# Designing a minibinder for a Marinobacter pilus assembly protein

The target is a pilus assembly protein from Marinobacter, possibly just one domain of it. The site consists mostly of loops, bordered by helical segments, and faces the two helices of a 76-residue minibinder.

Target sequence: MISKPGDLRGKTCVLMGAGGHARVVADLATALGAEIAGVCDPALKRARKEEWQGFKVLGDDDFLLSVSPDDVLLLNGVGQMPGSTIRSDLFERFSEAGFSFVPLVHPSAWVSPTATLNAGVQIMAGAIVQAGAFVGCNTIINTLSSVDHDSRIGASVHIAPGVTVCGDAIIGDDTFVGAGATIIQGINVRANSFVKAGSLVCKDMV

Starting binder: MRRKRSPAFDELLAELTREYRKFQAAYVRMRRQQKKLLAAAQRKDDAAARELQDLGFALDEIYSPARIGLLELKSR

Modelled complex:
Amino acid sequence: MISKPGDLRGKTCVLMGAGGHARVVADLATALGAEIAGVCDPALKRARKEEWQGFKVLGDDDFLLSVSPDDVLLLNGVGQMPGSTIRSDLFERFSEAGFSFVPLVHPSAWVSPTATLNAGVQIMAGAIVQAGAFVGCNTIINTLSSVDHDSRIGASVHIAPGVTVCGDAIIGDDTFVGAGATIIQGINVRANSFVKAGSLVCKDMV
Amino acid sequence: MRRKRSPAFDELLAELTREYRKFQAAYVRMRRQQKKLLAAAQRKDDAAARELQDLGFALDEIYSPARIGLLELKSR
Repeated sequence: MISKPGDLRGKTCVLMGAGGHARVVADLATALGAEIAGVCDPALKRARKEEWQGFKVLGDDDFLLSVSPDDVLLLNGVGQMPGSTIRSDLFERFSEAGFSFVPLVHPSAWVSPTATLNAGVQIMAGAIVQAGAFVGCNTIINTLSSVDHDSRIGASVHIAPGVTVCGDAIIGDDTFVGAGATIIQGINVRANSFVKAGSLVCKDMV
Repeated sequence: MRRKRSPAFDELLAELTREYRKFQAAYVRMRRQQKKLLAAAQRKDDAAARELQDLGFALDEIYSPARIGLLELKSR
């Protein structure tokens, strides 16, 4: 798969969510040249906020579903937290409705030409994705994290900041890998796992 | 430089987009079911769980390039 996810000039995007991750995603998309038409967030709508971080509040998720999928690209600004399905539910709901989640790669990240980045992937500042690695849909490879050669990362995974995933590892869907953890080469982490921050994972988590 | 597209081409592209939307919906339904089966398998059958995770990788790999290709066509 060949992708050019580092240039959003001429693209109109809508940001979903208004938390800390949304701020990071907004900065990244803006640095890539995107036009962010506004933000959709249920809590901001309930609070009747008209602006958030300099962006117009367009409404909630139901408002966004009324927009033509052909008119905008979506930025999933909801972070992946342990035990939460909110980020993955948004990806499924809006993909089923015909919307596209744009892949994001920070300009300071390194992504090998042979790596596979799937829909809605977010590769943050200083992250590294090495040769033959696979990153599933809607996954976050956060600040200064690395995914080494031939590792396969599932969908809606969060590789938190400073994580090292060594080569030939498998990280199942919907897994949260806490900040600073190390996953040794060849390790399989089953879907829906929680890897504690700072831990050394040297045995399969099945 | 982008060339102006004919109305006939635009009509065909719109039809392709409508068909792609059906594919998107099917992808989401398949992936949802695959995740349910994966969760069930993880409790009792590690080999089946591994195969189901691999199916998830394959489904995402099919879905992602199709969307990128359509977006490229629409921008031309």

All structures here, and all verdicts on whether binding strengthens, weakens or holds, are computed rather than measured. Each mutant is made from, and compared with, the working design, meaning the best so far. Residues belong to the binder unless marked as the target's.

## Helix 1 and its neighbors on helix 2

Problem: What happens when Q24->F and K35->N in helix 1 are combined with E61->V in helix 2?

Solution: The predicted loss is large. Originally, Q24 hydrogen-bonds to the backbone of target S95 and F99, K35 forms a salt bridge with target D174, and E61 rests against target F134. The mutant cannot be placed reliably. Phenylalanine cannot make those hydrogen bonds and asparagine lacks lysine's charge, but no substitution can be blamed individually.

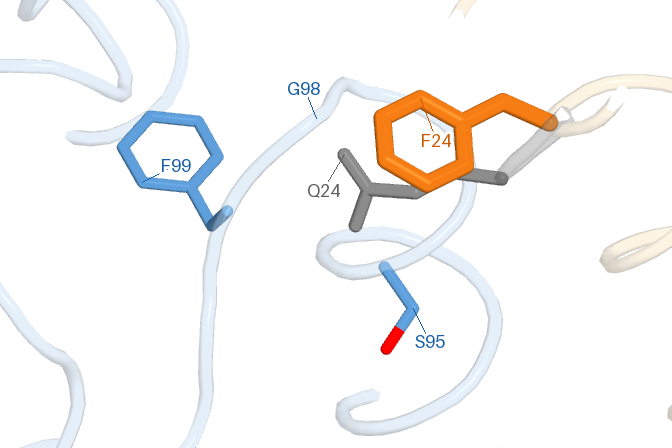
Q24->F is overlaid on the earlier pose, with the old side chain gray, the new one orange, and target S95, G98 and F99 blue. Only one of the repeated predictions is pictured each time, with dashes for its possible hydrogen bonds; the text goes by what most predictions agree on, which may be fewer bonds.

Problem: How does Q42->K, late in helix 1, fare?

Solution: It comes out behind in the prediction. Q42 lies against target R190 and A191 and hydrogen-bonds with both, whereas lysine only grazes target R190. An amide probably suits this loop better than a positive charge beside an arginine.

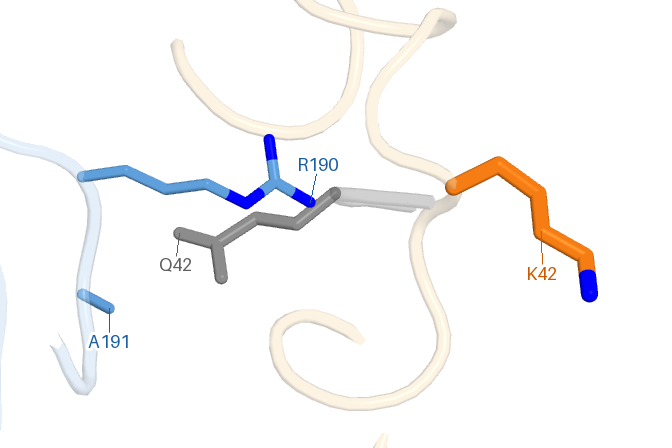
Q42->K is shown with target R190 and A191.

Problem: What does L38->G do in helix 1?

Solution: Predicted binding is essentially unchanged, and L38 stays. Glycine gives up leucine's packing against target A191, while K35 gains a salt bridge to target E92. The leucine contact may be dispensable, or its loss offset.

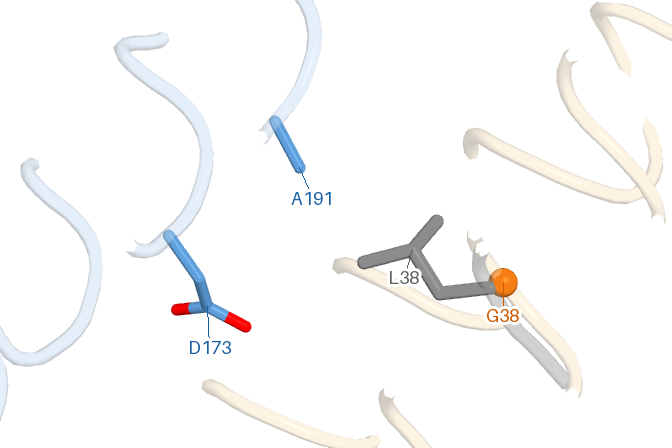
L38->G is shown with target D173 and A191.

Problem: What follows from R21->V and Y27->M in helix 1, together with R67->M in helix 2?

Solution: The combination is expected to hurt badly. Beforehand, R21 pairs with target D70, Y27 brushes target F91 and C137, and R67 hydrogen-bonds to target S100. No dependable arrangement emerges for the mutant. Losing the salt bridge is one plausible cause, though the substitutions are not separated.

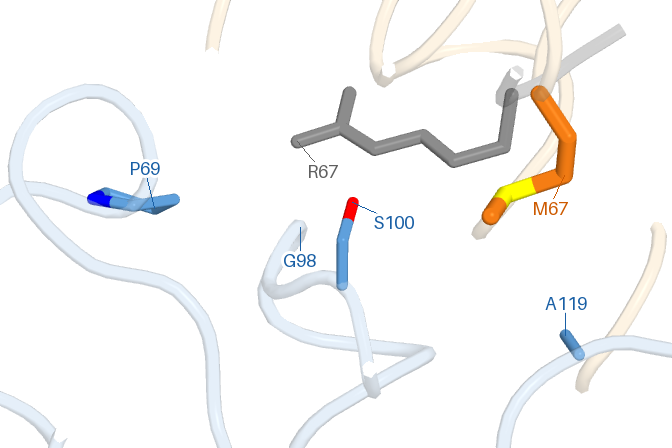
R67->M is overlaid on the earlier pose near target P69, G98, S100 and A119.

Problem: How does R67->G in helix 2 perform alone?

Solution: The predicted effect is neutral, so R67 is retained. Its hydrogen bond and packing with target S100 vanish, and L71 now touches that serine. The arginine appears unnecessary here, which suggests looking elsewhere for the preceding mutant's loss, although methionine could behave differently from glycine.

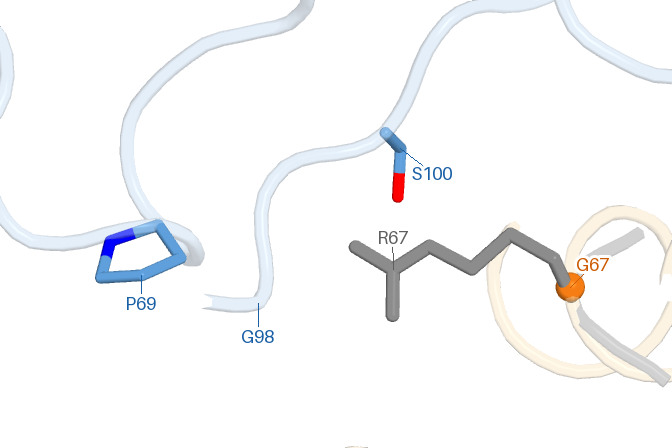
R67->G is shown with target P69, G98 and S100.

## The middle of both helices

Problem: What is the effect of V28->A in helix 1?

Solution: A loss is predicted. Valine nestles against target E92, S95 and E96, while alanine reaches only the last of these. Q24 also loses its hydrogen bond to target S95, and R32 its salt bridge to target E92. Valine's bulk may help position these polar neighbors.

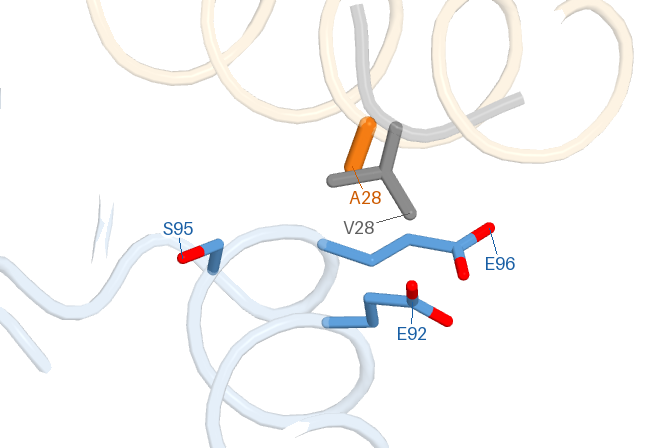
V28->A is shown with target E92, S95 and E96.

Problem: Where does S64->N in helix 2 leave the design?

Solution: It comes out ahead in the prediction and enters the working design. Serine hydrogen-bonds to target N118 and the backbone of target A119, whereas asparagine simply packs against target N118. That local exchange does not explain the gain. A shift in overall fit might: Q24 adds packing with target S95, K35 pairs with target E92, and F57 reaches target I153, although D60 leaves target N118 and C137.

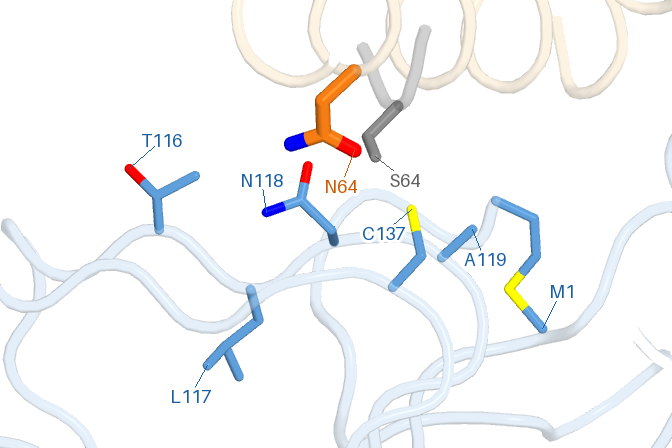
S64->N is shown with target residues including N118, A119 and C137.

Problem: How does helix 1 respond to R31->H?

Solution: The predicted effect is strongly negative. Arginine forms a salt bridge with target D173, but histidine only skims target A155 and D173. Being shorter and mostly uncharged at neutral pH, it probably cannot replace that pairing.

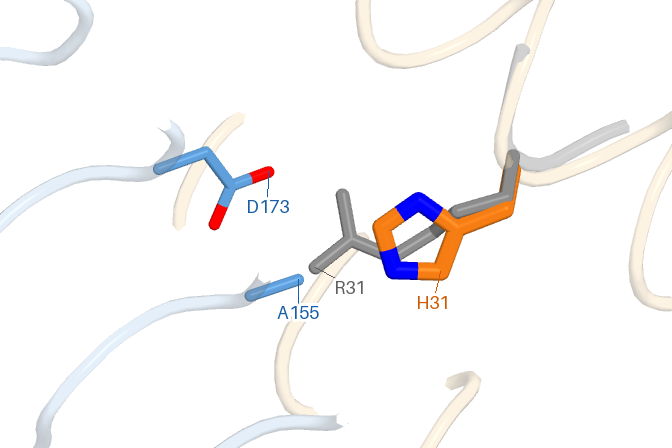
R31->H is shown with target A155 and D173.

Problem: What comes of the charge reversal E61->R in helix 2?

Solution: The prediction is about level, and the substitution is not adopted. Both side chains lean on target F134, and A25 gains contact with target E96. Position 61 may pack through its methylene groups, which either residue supplies.

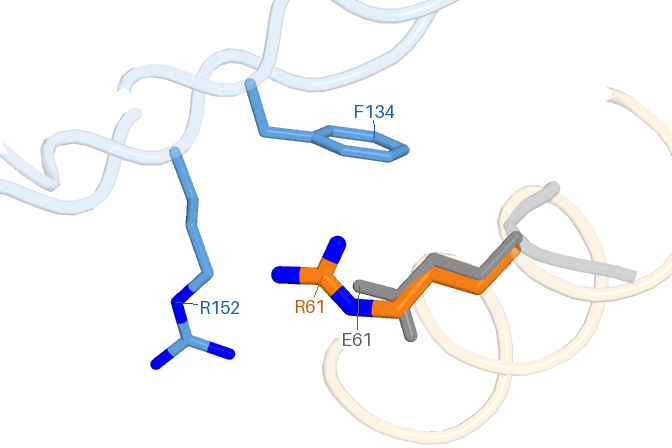
E61->R is shown with target F134 and R152.

Problem: What does the neighboring substitution D60->N do?

Solution: It brings a large predicted loss. D60 sits against target F134 in the working design, and the mutant has no trustworthy placement. Since asparagine is similar in size, the carboxylate seems to matter, but this contact does not reveal why.

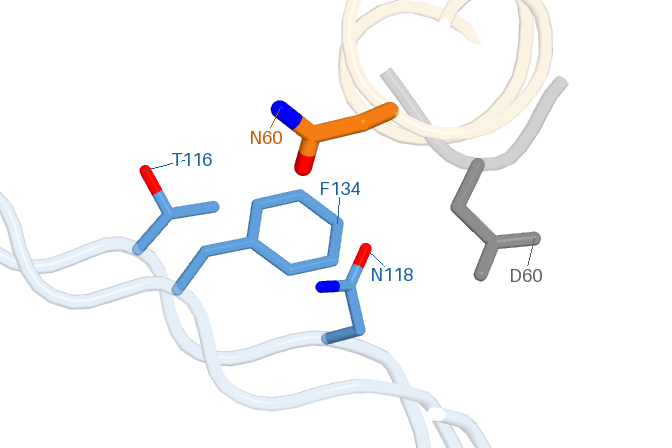
D60->N is overlaid on the earlier pose near target T116, N118 and F134.

## Across the two-helix face

Problem: How do V28->F and K35->R in helix 1 perform with L71->E in helix 2?

Solution: Predicted binding holds steady, and none is carried forward. F28 touches target S95 and E96 as valine does, but trades target E92 for target F91. R35 preserves lysine's salt bridges to target E92 and D174. Position 71 remains marginal, grazing target S3 instead of target S100. The substitutions seem tolerated together, though opposing effects could cancel.

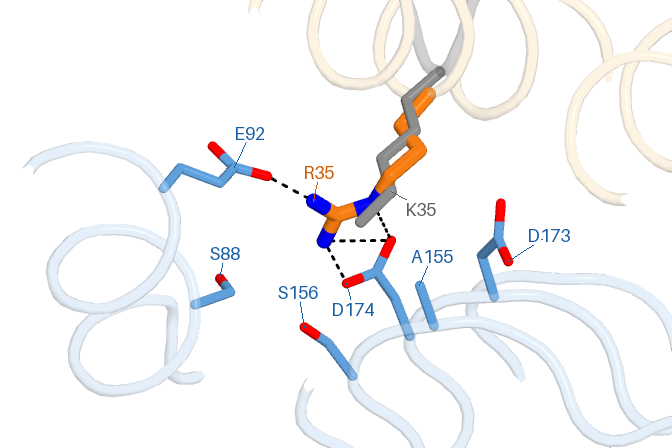
K35->R is shown with target residues including E92, D173 and D174.

Problem: What results from A39->R in helix 1 plus E61->R and P65->T in helix 2?

Solution: The result is a predicted gain, and all three join the working design. Unlike alanine, R39 lightly touches target D174 and N192. Position 61 stays against target F134, and neither residue at 65 makes lasting contact. Elsewhere, R21 and A25 gain packing with target G98 and E96 respectively, while K74 loses its salt bridge to target D70.

Because E61->R alone is neutral, the benefit probably involves one or both of the other substitutions. Removing proline could regularize helix 2, and R39 could complement the acidic surface.

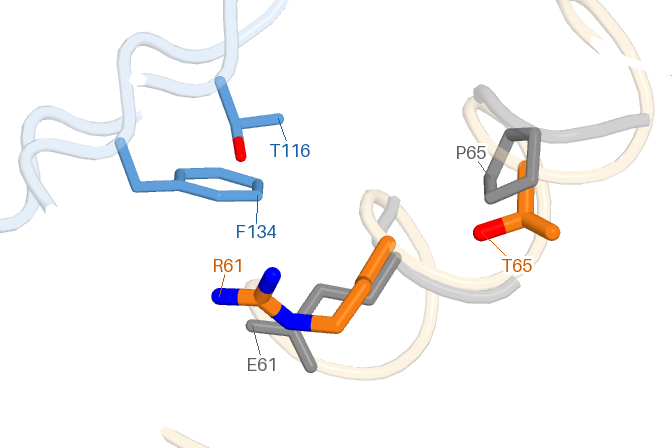
E61->R and P65->T are shown with target T116 and F134.

Problem: What happens with V28->G in helix 1 alongside R50->S and D54->Q in helix 2?

Solution: This mutant falls far behind in the prediction. Glycine abandons valine's packing against target E92, S95 and E96. S50 removes a positive charge near target R152, but Q54 replaces a salt bridge to that arginine with a hydrogen bond. Together, the lost interactions and glycine's flexibility may outweigh any relief from repulsion.

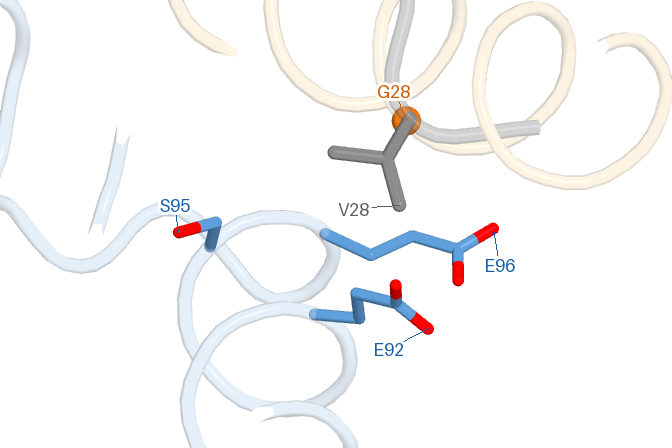
V28->G is shown with target E92, S95 and E96.

## Helix 1 and the connecting loop

Problem: How does V28->L in helix 1 compare with the working design?

Solution: It is expected to hurt. Leucine keeps valine's contacts with target S95 and E96 but loses target E92, and Q24 no longer hydrogen-bonds to target S95. Shape may matter more than size alone, since the larger phenylalanine is tolerated in an earlier combination.

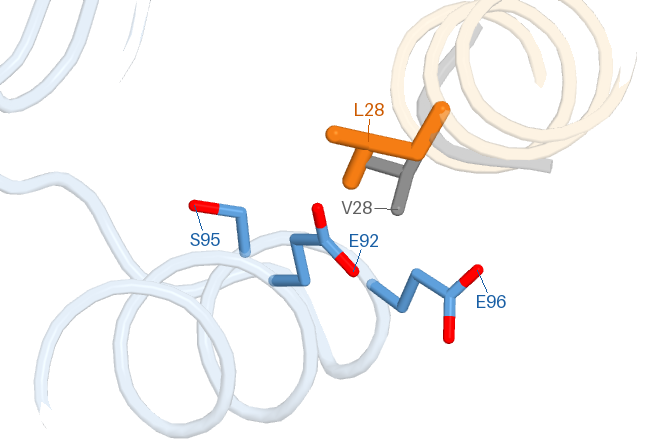
V28->L is shown with target E92, S95 and E96.

Problem: What is the effect of D45->H in the binder's loop?

Solution: Little changes in the prediction, and D45 remains. Aspartate only brushes target R190 and histidine has no persistent partner, consistent with a peripheral position.

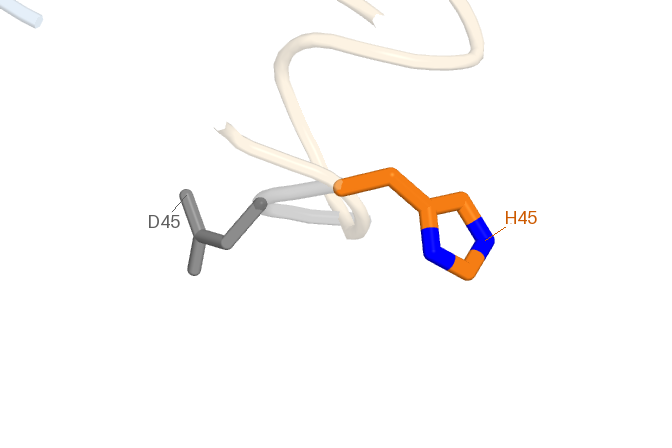
D45->H is shown with the old binder overlaid on the new pose.

Problem: How does A25->T in helix 1 fare?

Solution: The prediction is roughly a tie, so A25 stays. Alanine packs against target E96, whereas threonine hydrogen-bonds to its backbone, and R39 gains a hydrogen bond to target N192. The new bonds may merely repay the cost of displacing water.

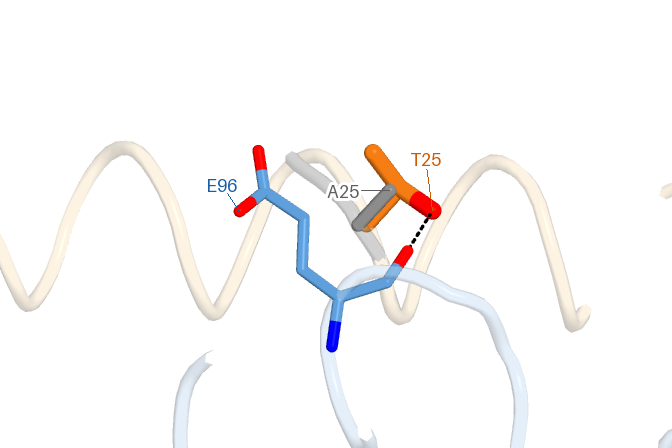
A25->T is shown with target E96.

## The whole interface

The best design carries A39->R, E61->R, S64->N and P65->T. It comes out far ahead of the start in the prediction, with a confidently modelled interface.

Final binder: MRRKRSPAFDELLAELTREYRKFQAAYVRMRRQQKKLLRAAQRKDDAAARELQDLGFALDRIYNTARIGLLELKSR

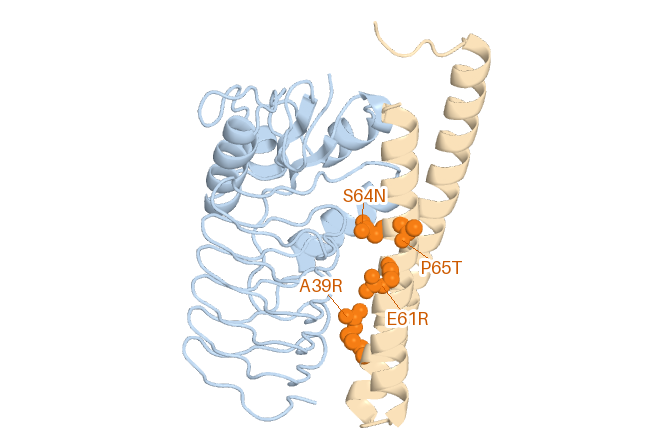
The final complex shows the target in pale blue, the binder in pale orange, and side chains that differ from the start as orange spheres.

On helix 1, the predictions favor long, positive side chains facing the target's acids. The clearest case is R31 with target D173, accompanied by R21 with target D70, R29 and R32 with target E96, and K35 with target E92 and D174. They also favor valine at 28 for packing, and glutamine at 42, and probably at 24, for bonding to the target's backbone.

On helix 2, they favor aspartate at 60 and asparagine at 64. D54 pairs with target R152, and F57, never substituted, covers a patch including target F134, I153 and I170. R39, R61 and T65 are favored as a set, while positions 25, 38, 45 and 67 tolerate the single substitutions tried.

The predictions argue against histidine at 31, asparagine at 60, lysine at 42, alanine or leucine at 28, and removing several polar contacts at once.